Reading a nanobody interface on a DUF4783 domain, one step at a time

The target is a DUF4783 domain-containing protein from Bacteroidota, and the binder is a nanobody, a single antibody domain that makes contact largely through three loops, CDR1 to CDR3. Structures and binding outcomes alike are computed here, not measured in any experiment.

The site poses a mixed chemical problem. Much of it lies on strands, where the nonpolar side chains of L79, Y91, V93, F106 and F108 sit among charged ones: D45, E120 and D124 are acidic, while K95, R104, K119 and R122 are basic. E50, S84 and F126 add loop positions. A binder must cover the greasy patches while giving each nearby charge a suitable partner.

Target sequence: MQRLFIILFLAVSGQIFGQGEAAFFTAFKNNDIPVIENYLEQQLDFCLFENQQFLSNKEVSAQLKKFLSSNKVVAVEVLHKGTSKNGNAQYKVAKLITANDTYRLFVFSSGAINAKSIKELRIDKF

Starting binder sequence: QVQLVETGGGLVQPGGSLRLSCTASGFRASSYLMTWYRQAPGKQRELVAVILSRREFINYTDSVRGRFTISRDNTKNMVYLQMNSLKPEDTAVYYCNVLPRDSWGQGTQVTVSS

In silico complex, binder last:
């Protein structure tokens, strides 16, 4: 059983890694915490409803796991985005539509959203 | 309660200058993406400038780059838009907004005409 889950996990992880912004937001819909975690820098700024912290990627993914378990995401819609002139920094603001409520997700990355690129995540109520 | 109040609009001749102010209350503006938008009659709101102080991130839409400067005073919890070399096409209501919360002020009118 444990080896079968490992094989399935590796196959899923291999298919998702390195697919950029779309795969990152899709992971919120799928509650795919390991995929989300792979996009985070080793340490990053995280803010959940005014609780501003600087945490490891594993600590952030643990808090995201709790949040997404209580707030199943039905759709993700990017509302705003911007990039620095040289492309070294980007932000995205997305609407997280759940069965219960709508939330806003702010993402700040070094360059395009990619593996280990996310420097800040923020979640606020819409 | 999050609140944004814009001031500093007015009537100015082409080539003139105005400084807009956005006073924020109920949150620390330095921690959020603060933006200026504008809406001309009959048009959709468009992004003008953004600042995220924590990241030293500033950017502008191309039509205002080099003419407008966004800045902030963290001790007053304020964001500014210095607008120089104003053109008739800059005529609009200017709004301050905070993201990701998506809260708006009431706007301030800027009119550039002879």
């Amino acid at each position: 059983m444990q080896r079968l889950f490992i094989i399935l996990f590796l196959a899923v992880s291999g298919q998702i890694f390195g697919q950029g912004e779309a795969a990152f937001f899709t992971a919120f819909k799928n509650n795919d915490i390991p995929v989300i975690e792979n996009y985070l820098e080793q340490q990053l700024d995280f803010c959940l409803f005014e609780n501003q912290q600087f945490l490891s990627n594993k600590e952030v993914s643990a808090q995201l796991k709790k949040f997404l378990s209580s707030n199943k995401v039905v759709a993700v819609e990017v509302l705003h985005k911007g990039t620095s002139k040289n492309g070294n920094a980007q932000y995205k603001v997305a609407k997280l539509i759940t069965a219960n409520d709508t939330y806003r997700l702010f993402v700040f990355s070094s360059g395009a959203i990619n593996a280990k690129s996310i420097k800040e995540l923020r979640i606020d109520k819409f | 309660q999050v609140q944004l109040v814009e001031t500093g609009g007015g009537l100015v001749q082409p080539g003139g200058s105005l400084r807009l102010s956005c006073t924020a209350s109920g949150f620390r503006a330095s921690s959020y993406l603060m933006t200026w938008y504008r809406q001309a009659p009959g048009k959709q709101r468009e992004l003008v400038a953004v600042i995220l102080s924590r990241r030293e991130f500033i950017n502008y839409t191309d039509s205002v780059r080099g003419r407008f400067t966004i800045s902030r005073d963290n001790t007053k919890n304020m964001v500014y838009l210095q607008m120089n070399s104003l053109k008739p096409e800059d005529t609009a209501v200017y709004y301050c907004n905070v993201l990701p919360r998506d809260s708006w002020g009431q706007g301030t009118q800027v009119t550039v005409s002879s």

Binder residues are numbered sequentially along the chain shown. Each step tests one or more swaps on the parent, the best design so far; swaps are carried forward only when the prediction improves.

Step 1. The swaps are L33R in CDR1, R54K in CDR2 and L99D in CDR3. The modelled interface deteriorates sharply. In the parent, binder L33 packs against target Y91, L99 covers target H80 and V93, and R54 forms a salt bridge with target E120 while sitting near the like-charged R122. The model finds no trustworthy pose for the variant, so its new contacts cannot be read. A likely reason is that two swaps put charge where the binder had offered nonpolar surface. The parent stands.

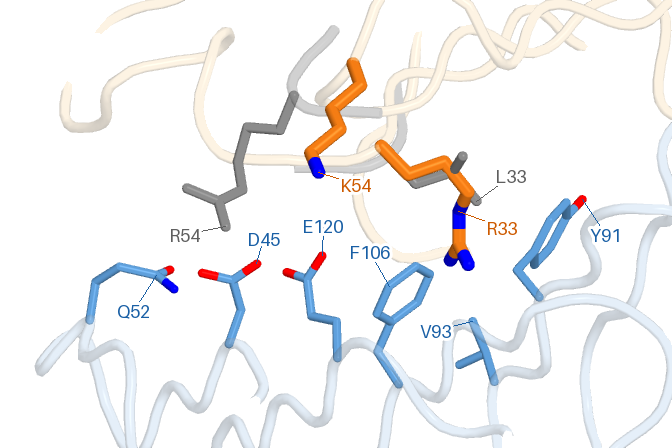
Close-up of L33R and R54K, with the variant laid onto the earlier design's pose, the old side chains gray, the new ones orange and the target's residues blue, including Y91, F106 and E120. Each close-up shows one of several predicted models, with close polar atoms joined by dashes; the text counts only contacts that most of the models share.

Step 2. S31R in CDR1 joins V50I and F57M in CDR2. Together they are predicted to destabilize the complex. Binder S31 only grazes target R122, and V50 only grazes Y91, but F57 lies across target T83, S84, A89, Y91 and F108. The variant's pose is too uncertain to show what replaces these contacts. Arginine at 31 would bring positive charge towards the target's own R122, which may contribute, though the three swaps cannot be separated. The parent is kept.

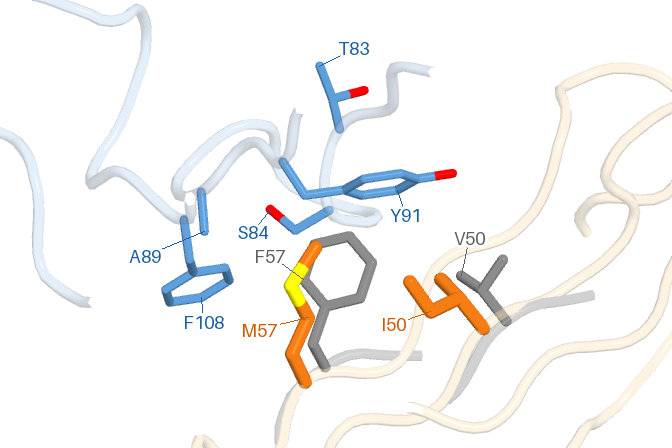
Close-up of F57M and V50I near target residues T83, S84, A89, Y91 and F108.

Step 3. Here F57V and N59W, both in CDR2, are combined with D102E in CDR3. The modelled interface deteriorates greatly. Binder F57 has the broad packing just described, N59 hydrogen-bonds through its side chain to the backbone of target T83, and D102 pairs with target R104 in a salt bridge. No reliable placement emerges for the variant. D102E preserves the negative charge, so the loss of N59's hydrogen-bonding amide is a more obvious suspect, but it is not isolated. The parent does not change.

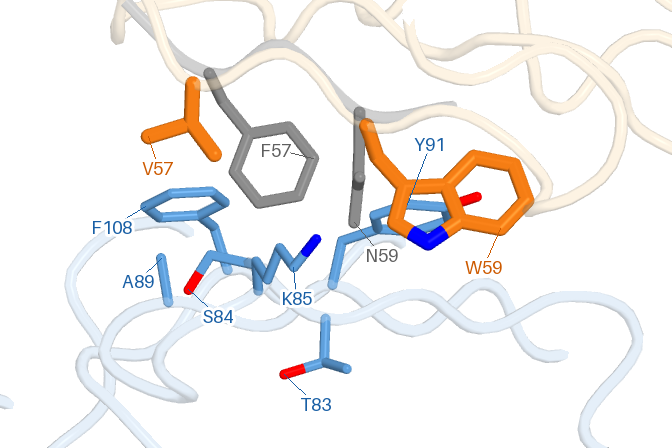
Close-up of F57V and N59W, with the variant laid onto the earlier design's pose, near target residues T83, S84, Y91 and F108.

Step 4. S31L in CDR1, L52V in CDR2 and P100L in CDR3 enter together. They are predicted to stabilize the complex, and all three pass into the new parent. Binder L31 now packs on target E50, and its backbone hydrogen-bonds to R122. V52 contacts target Y91 and F106, where L52 had touched F106 and F108. L100 reaches target L79 and V93, whereas P100 had lain against R104, F106 and D124 and made a backbone hydrogen bond to R104. The whole pose shifts, and the hydrogen bonds from binder Y37 to target H80 and from N59 to T83 disappear. Added nonpolar contact may outweigh those losses, but credit belongs to the trio.

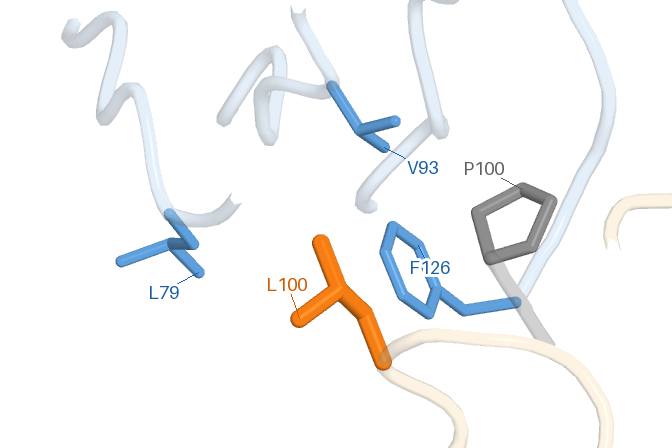
Close-up of P100L, with the old binder laid onto the new pose, near target residues L79, V93 and F126.

Step 5. F57I is the only swap, in CDR2. The modelled interface improves, and I57 joins the parent. Binder F57 packs on target T83, S84, Y91 and F108; I57 keeps all of these except T83. The gain therefore does not come from more contacts. Perhaps the smaller isoleucine, still fully nonpolar, suits the space beside Y91 and F108 better than an aromatic ring does.

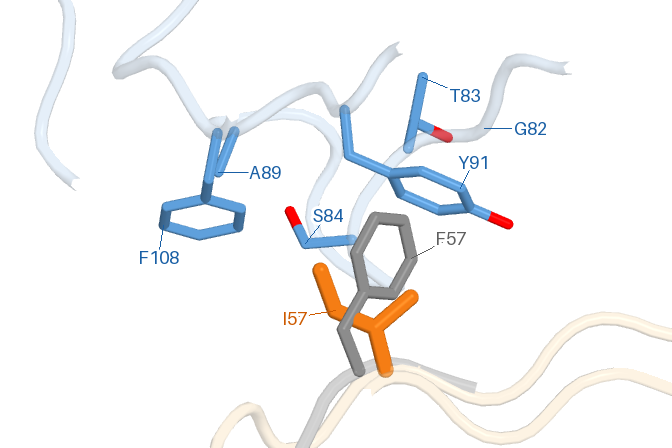
Close-up of F57I near target residues T83, S84, Y91 and F108.

Step 6. L33D in CDR1, V50H in CDR2 and L99R in CDR3 are tried at once. The complex is predicted to be strongly destabilized. In the parent, binder L33 packs on target Y91 and F106, L99 packs on H80 and V93, and V50 makes only slight contact with H80 and Y91. The model cannot place the variant with confidence. Charge at both 33 and 99 probably clashes with the nonpolar character of their surroundings, although V50H could also matter. The parent remains.

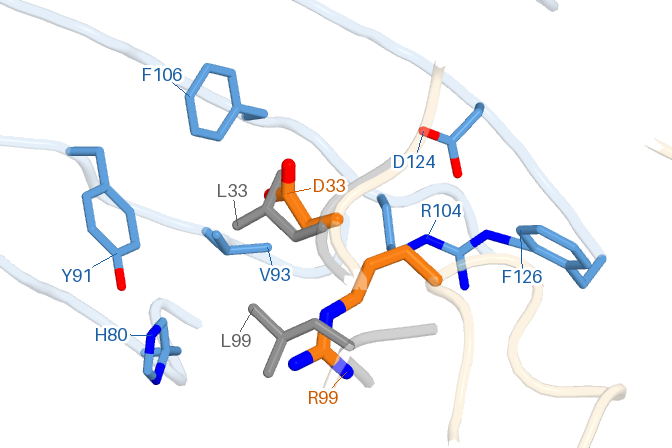
Close-up of L99R and L33D, with the variant laid onto the earlier design's pose, near target residues Y91, V93, R104 and F106.

Step 7. This step pairs A29V in CDR1 with S53A in CDR2. The modelled interface improves, and both swaps are carried forward. Neither position has a steady target contact before or after, so any benefit must be indirect. Nearby, binder R28 gains a salt bridge and a side-chain hydrogen bond to target E50, and Y32 gains a hydrogen bond to D124, while L99 loses H80. The new pairing of opposite charges may help, but the contacts do not reveal which swap brings it about.

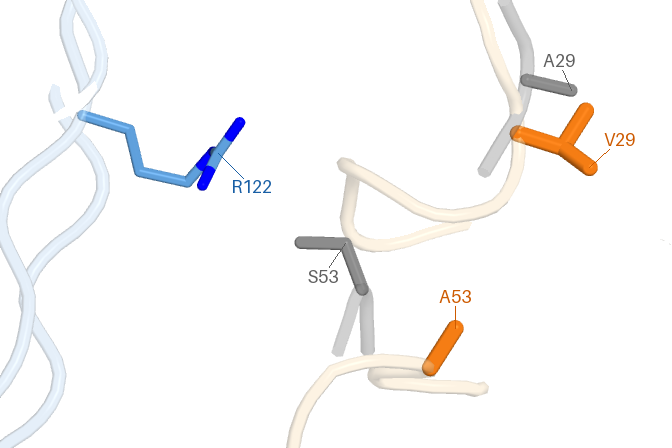
Close-up of S53A and A29V, with target residue R122.

Step 8. I57F and N59T both fall in CDR2. They are predicted to destabilize the complex. Binder F57 regains target T83 and A89 while keeping S84, Y91 and F108, so packing at this position actually widens. At 59, however, asparagine's hydrogen bonds to the T83 backbone and to Y91 vanish, leaving threonine with only a slight touch on Y91. Binder V50 also loses Y91, and R54 loses its salt bridge with E120. Lost polar and charged partners could explain the decline, but the two swaps remain entangled. The parent holds.

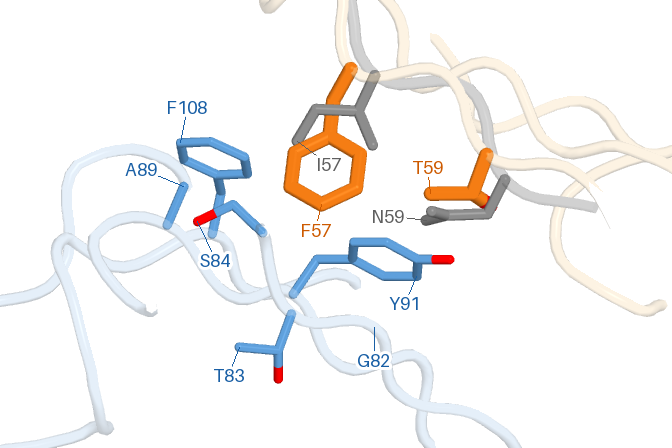
Close-up of I57F and N59T near target residues T83, S84, A89, Y91 and F108.

Step 9. V50T in CDR2 accompanies R101F in CDR3. The modelled interface deteriorates markedly. Binder V50 packs on target Y91, whereas T50 hydrogen-bonds to it; position 101 packs on target F126 with either arginine or phenylalanine. Both sites thus keep their partners, and these contacts do not explain so large a loss. Neither swap is adopted.

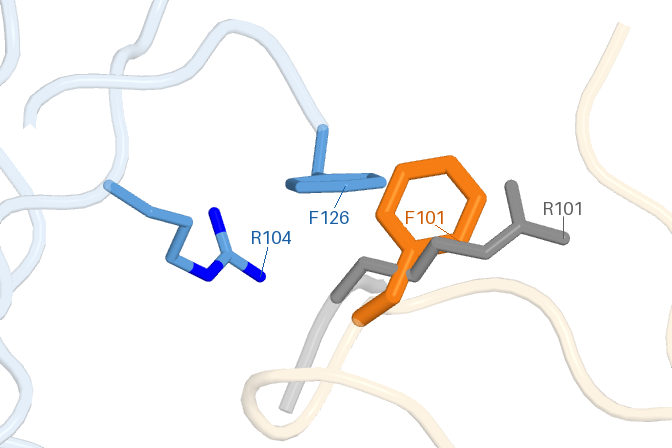
Close-up of R101F near target residues R104 and F126.

Step 10. G26Y is a lone swap in CDR1. It is predicted to destabilize the complex severely. Binder G26 has only a faint contact with target E50, and Y26 has no steady one. The changes lie around it: binder V2 and F27 lose their packing on target F126, and Y32 loses its hydrogen bond to D124, though L99 gains H80 and L100 gains F126. A bulky side chain in place of glycine may disturb its neighbours. The parent keeps G26.

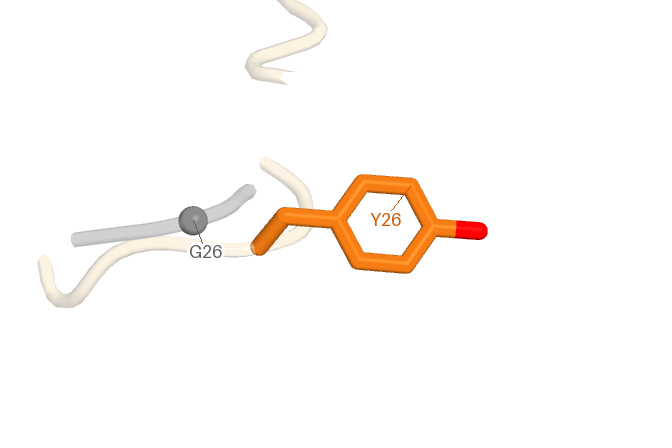
Close-up of G26Y, with no target residue close enough to be drawn.

Step 11. G26R in CDR1 is tested with L99V and D102L in CDR3. The modelled interface deteriorates heavily. By now binder L99 packs on target V93, R104, F106 and F126 and makes a backbone hydrogen bond to R104, while D102 forms salt bridges with K95 and R104. No dependable pose is available for comparison. Leucine at 102 cannot replace aspartate's charge, a plausible part of the loss, but the swaps are not separated. The parent is unchanged.

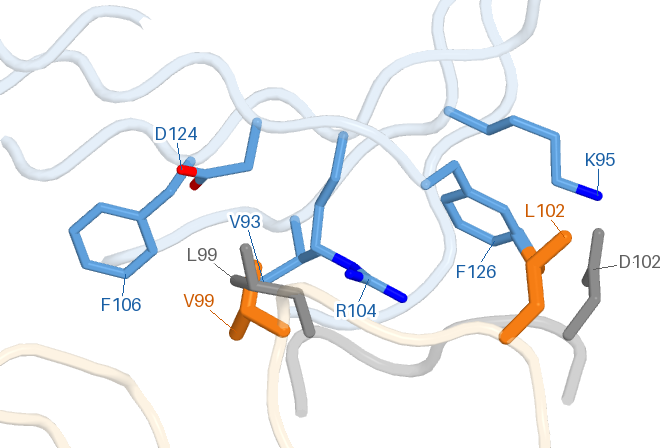
Close-up of L99V and D102L near target residues V93, K95, R104, F106 and F126.

Step 12. L33P in CDR1, R55Y in CDR2 and L99F in CDR3 form the next set. The complex is predicted to be greatly destabilized. Binder R55 had salt bridges with target D45 and E120, packing on F108 and a side-chain hydrogen bond to the backbone of K119; L33 and L99 had their nonpolar contacts. The variant's arrangement is too doubtful to interpret. Tyrosine carries no positive charge to answer the two acids, which may be one cause among three. The parent survives.

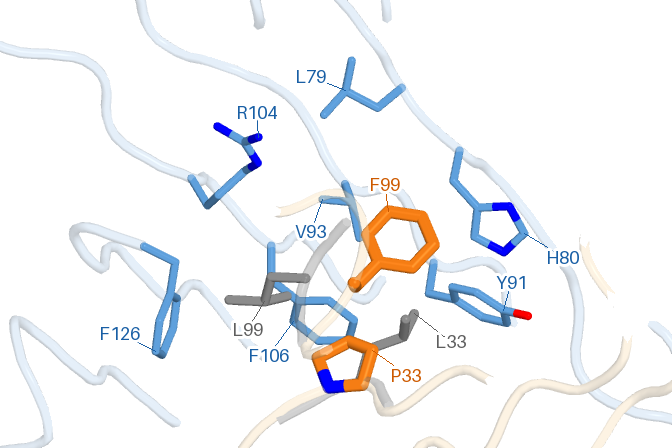
Close-up of L99F and L33P, with the variant laid onto the earlier design's pose, near target residues Y91, V93, R104, F106 and F126.

Step 13. V52L is made alone in CDR2. The modelled interface deteriorates. Binder V52 packs on target Y91 and F106; L52 keeps only F106. Elsewhere, V50 loses Y91, R54 loses its salt bridge with D45 and Y32 its hydrogen bond to D124, while E56 gains a backbone-to-backbone hydrogen bond with K85 and L99 gains H80. The larger leucine may fit less well beside Y91. V52 stays in the parent.

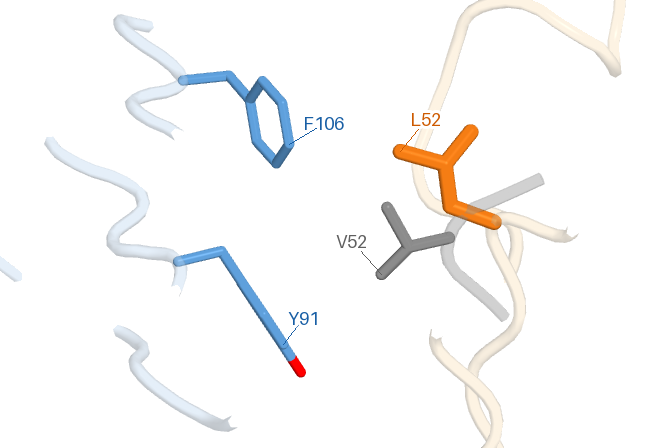
Close-up of V52L near target residues Y91 and F106.

Step 14. I57A and N59T in CDR2 are joined by L99R in CDR3. Their combination is predicted to destabilize the complex strongly. The parent's I57 packs on target S84, Y91 and F108, N59 hydrogen-bonds to the T83 backbone and to Y91, and L99 spans V93, R104, F106 and F126. Again the model offers no pose worth reading. Arginine at 99 would set positive charge near the target's R104, a possible contributor alongside the other two swaps. None is retained.

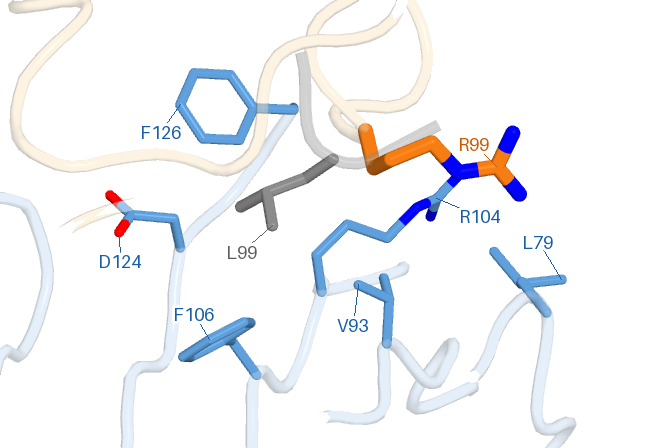
Close-up of L99R, with the variant laid onto the earlier design's pose, near target residues V93, R104, F106 and F126.

Step 15. L33I is a single swap in CDR1. The modelled interface deteriorates drastically. Yet binder I33 packs on the same target residues as L33, Y91 and F106. The differences are elsewhere: F27 loses F126, R28 loses its backbone hydrogen bond to E50, and Y32 loses its hydrogen bond to D124, while L99 gains H80. Since both side chains are nonpolar and similar in size, shape may matter here, but the contacts do not settle the cause. The parent retains L33.

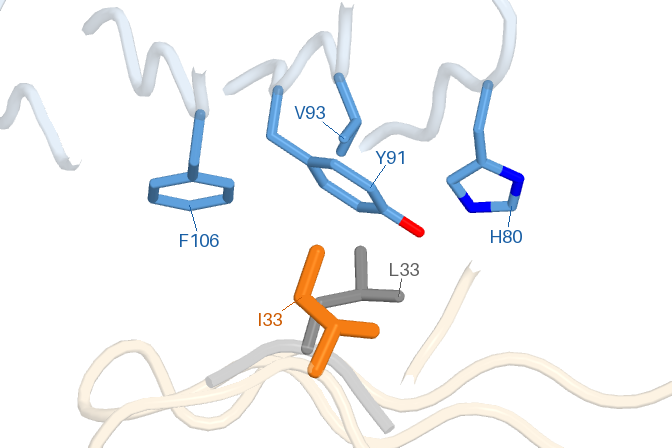
Close-up of L33I near target residues H80, Y91, V93 and F106.

Step 16. L31S in CDR1 and V52L in CDR2 are combined. The modelled interface is essentially unchanged, so the parent is not replaced. Binder S31 barely meets target R122, giving up leucine's packing on E50 and its backbone hydrogen bond to R122, and L52 again loses Y91. R28 also loses its hydrogen bonds and salt bridge to E50, although E56 gains a backbone-to-backbone hydrogen bond with K85 and L99 gains D124. Why such losses cost so little is not evident from the contacts.

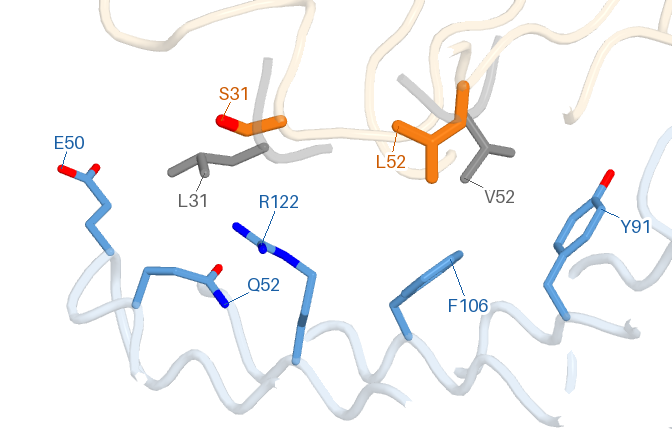
Close-up of L31S and V52L near target residues E50, Y91, F106 and R122.

The best design overall is therefore the parent that emerged from step 7, with A29V, S31L, L52V, S53A, F57I and P100L relative to the start. Its modelled interface is far better than the starting one, and its predicted pose is confident.

Final binder sequence: QVQLVETGGGLVQPGGSLRLSCTASGFRVSLYLMTWYRQAPGKQRELVAVIVARREIINYTDSVRGRFTISRDNTKNMVYLQMNSLKPEDTAVYYCNVLLRDSWGQGTQVTVSS

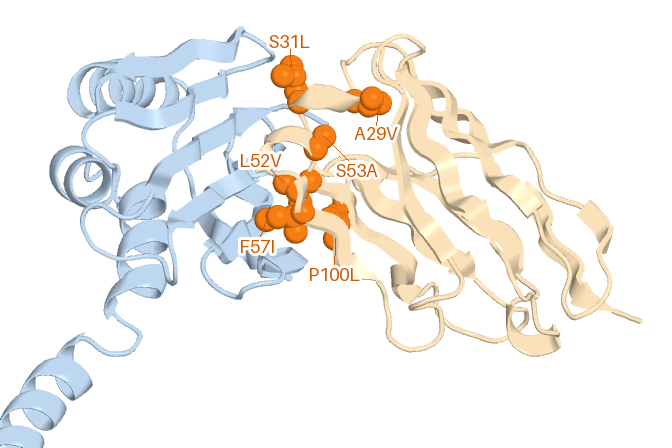
The whole final complex, with the target pale blue, the binder pale orange and the side chains that differ from the start shown as orange spheres.

What this target wants from a binder, as far as the predictions show, is a nonpolar core ringed by matched charges. Binder L33 and L99 sit at that core, against target Y91, V93, F106 and F126. Leucine is favored at 33, where even isoleucine alone is much worse. It is also favored at 99, though every alternative there arrived with other swaps. At 57, isoleucine is preferred to phenylalanine; valine, methionine and alanine were tried only in company. Valine at 52 beats leucine when tested alone, but that preference fades when L31S is also present, so the choice between leucine and serine at 31 stays open. Leucine at 100 belongs to a successful trio and has no separate proof.

Around the core, the predictions favor positive side chains at 28, 54 and 55 to meet target E50, D45 and E120, and a negative one at 102 to meet K95 and R104. Asparagine at 59 and tyrosine at 32 supply hydrogen bonds. These roles rest mainly on contacts, since no swap isolates them.

The predictions advise against bulk at G26, where tyrosine alone is costly, and against charge at 33 or 99, where the evidence comes only from combined swaps. They also suggest looking beyond direct contact: A29V and S53A help as a pair without steadily touching the target.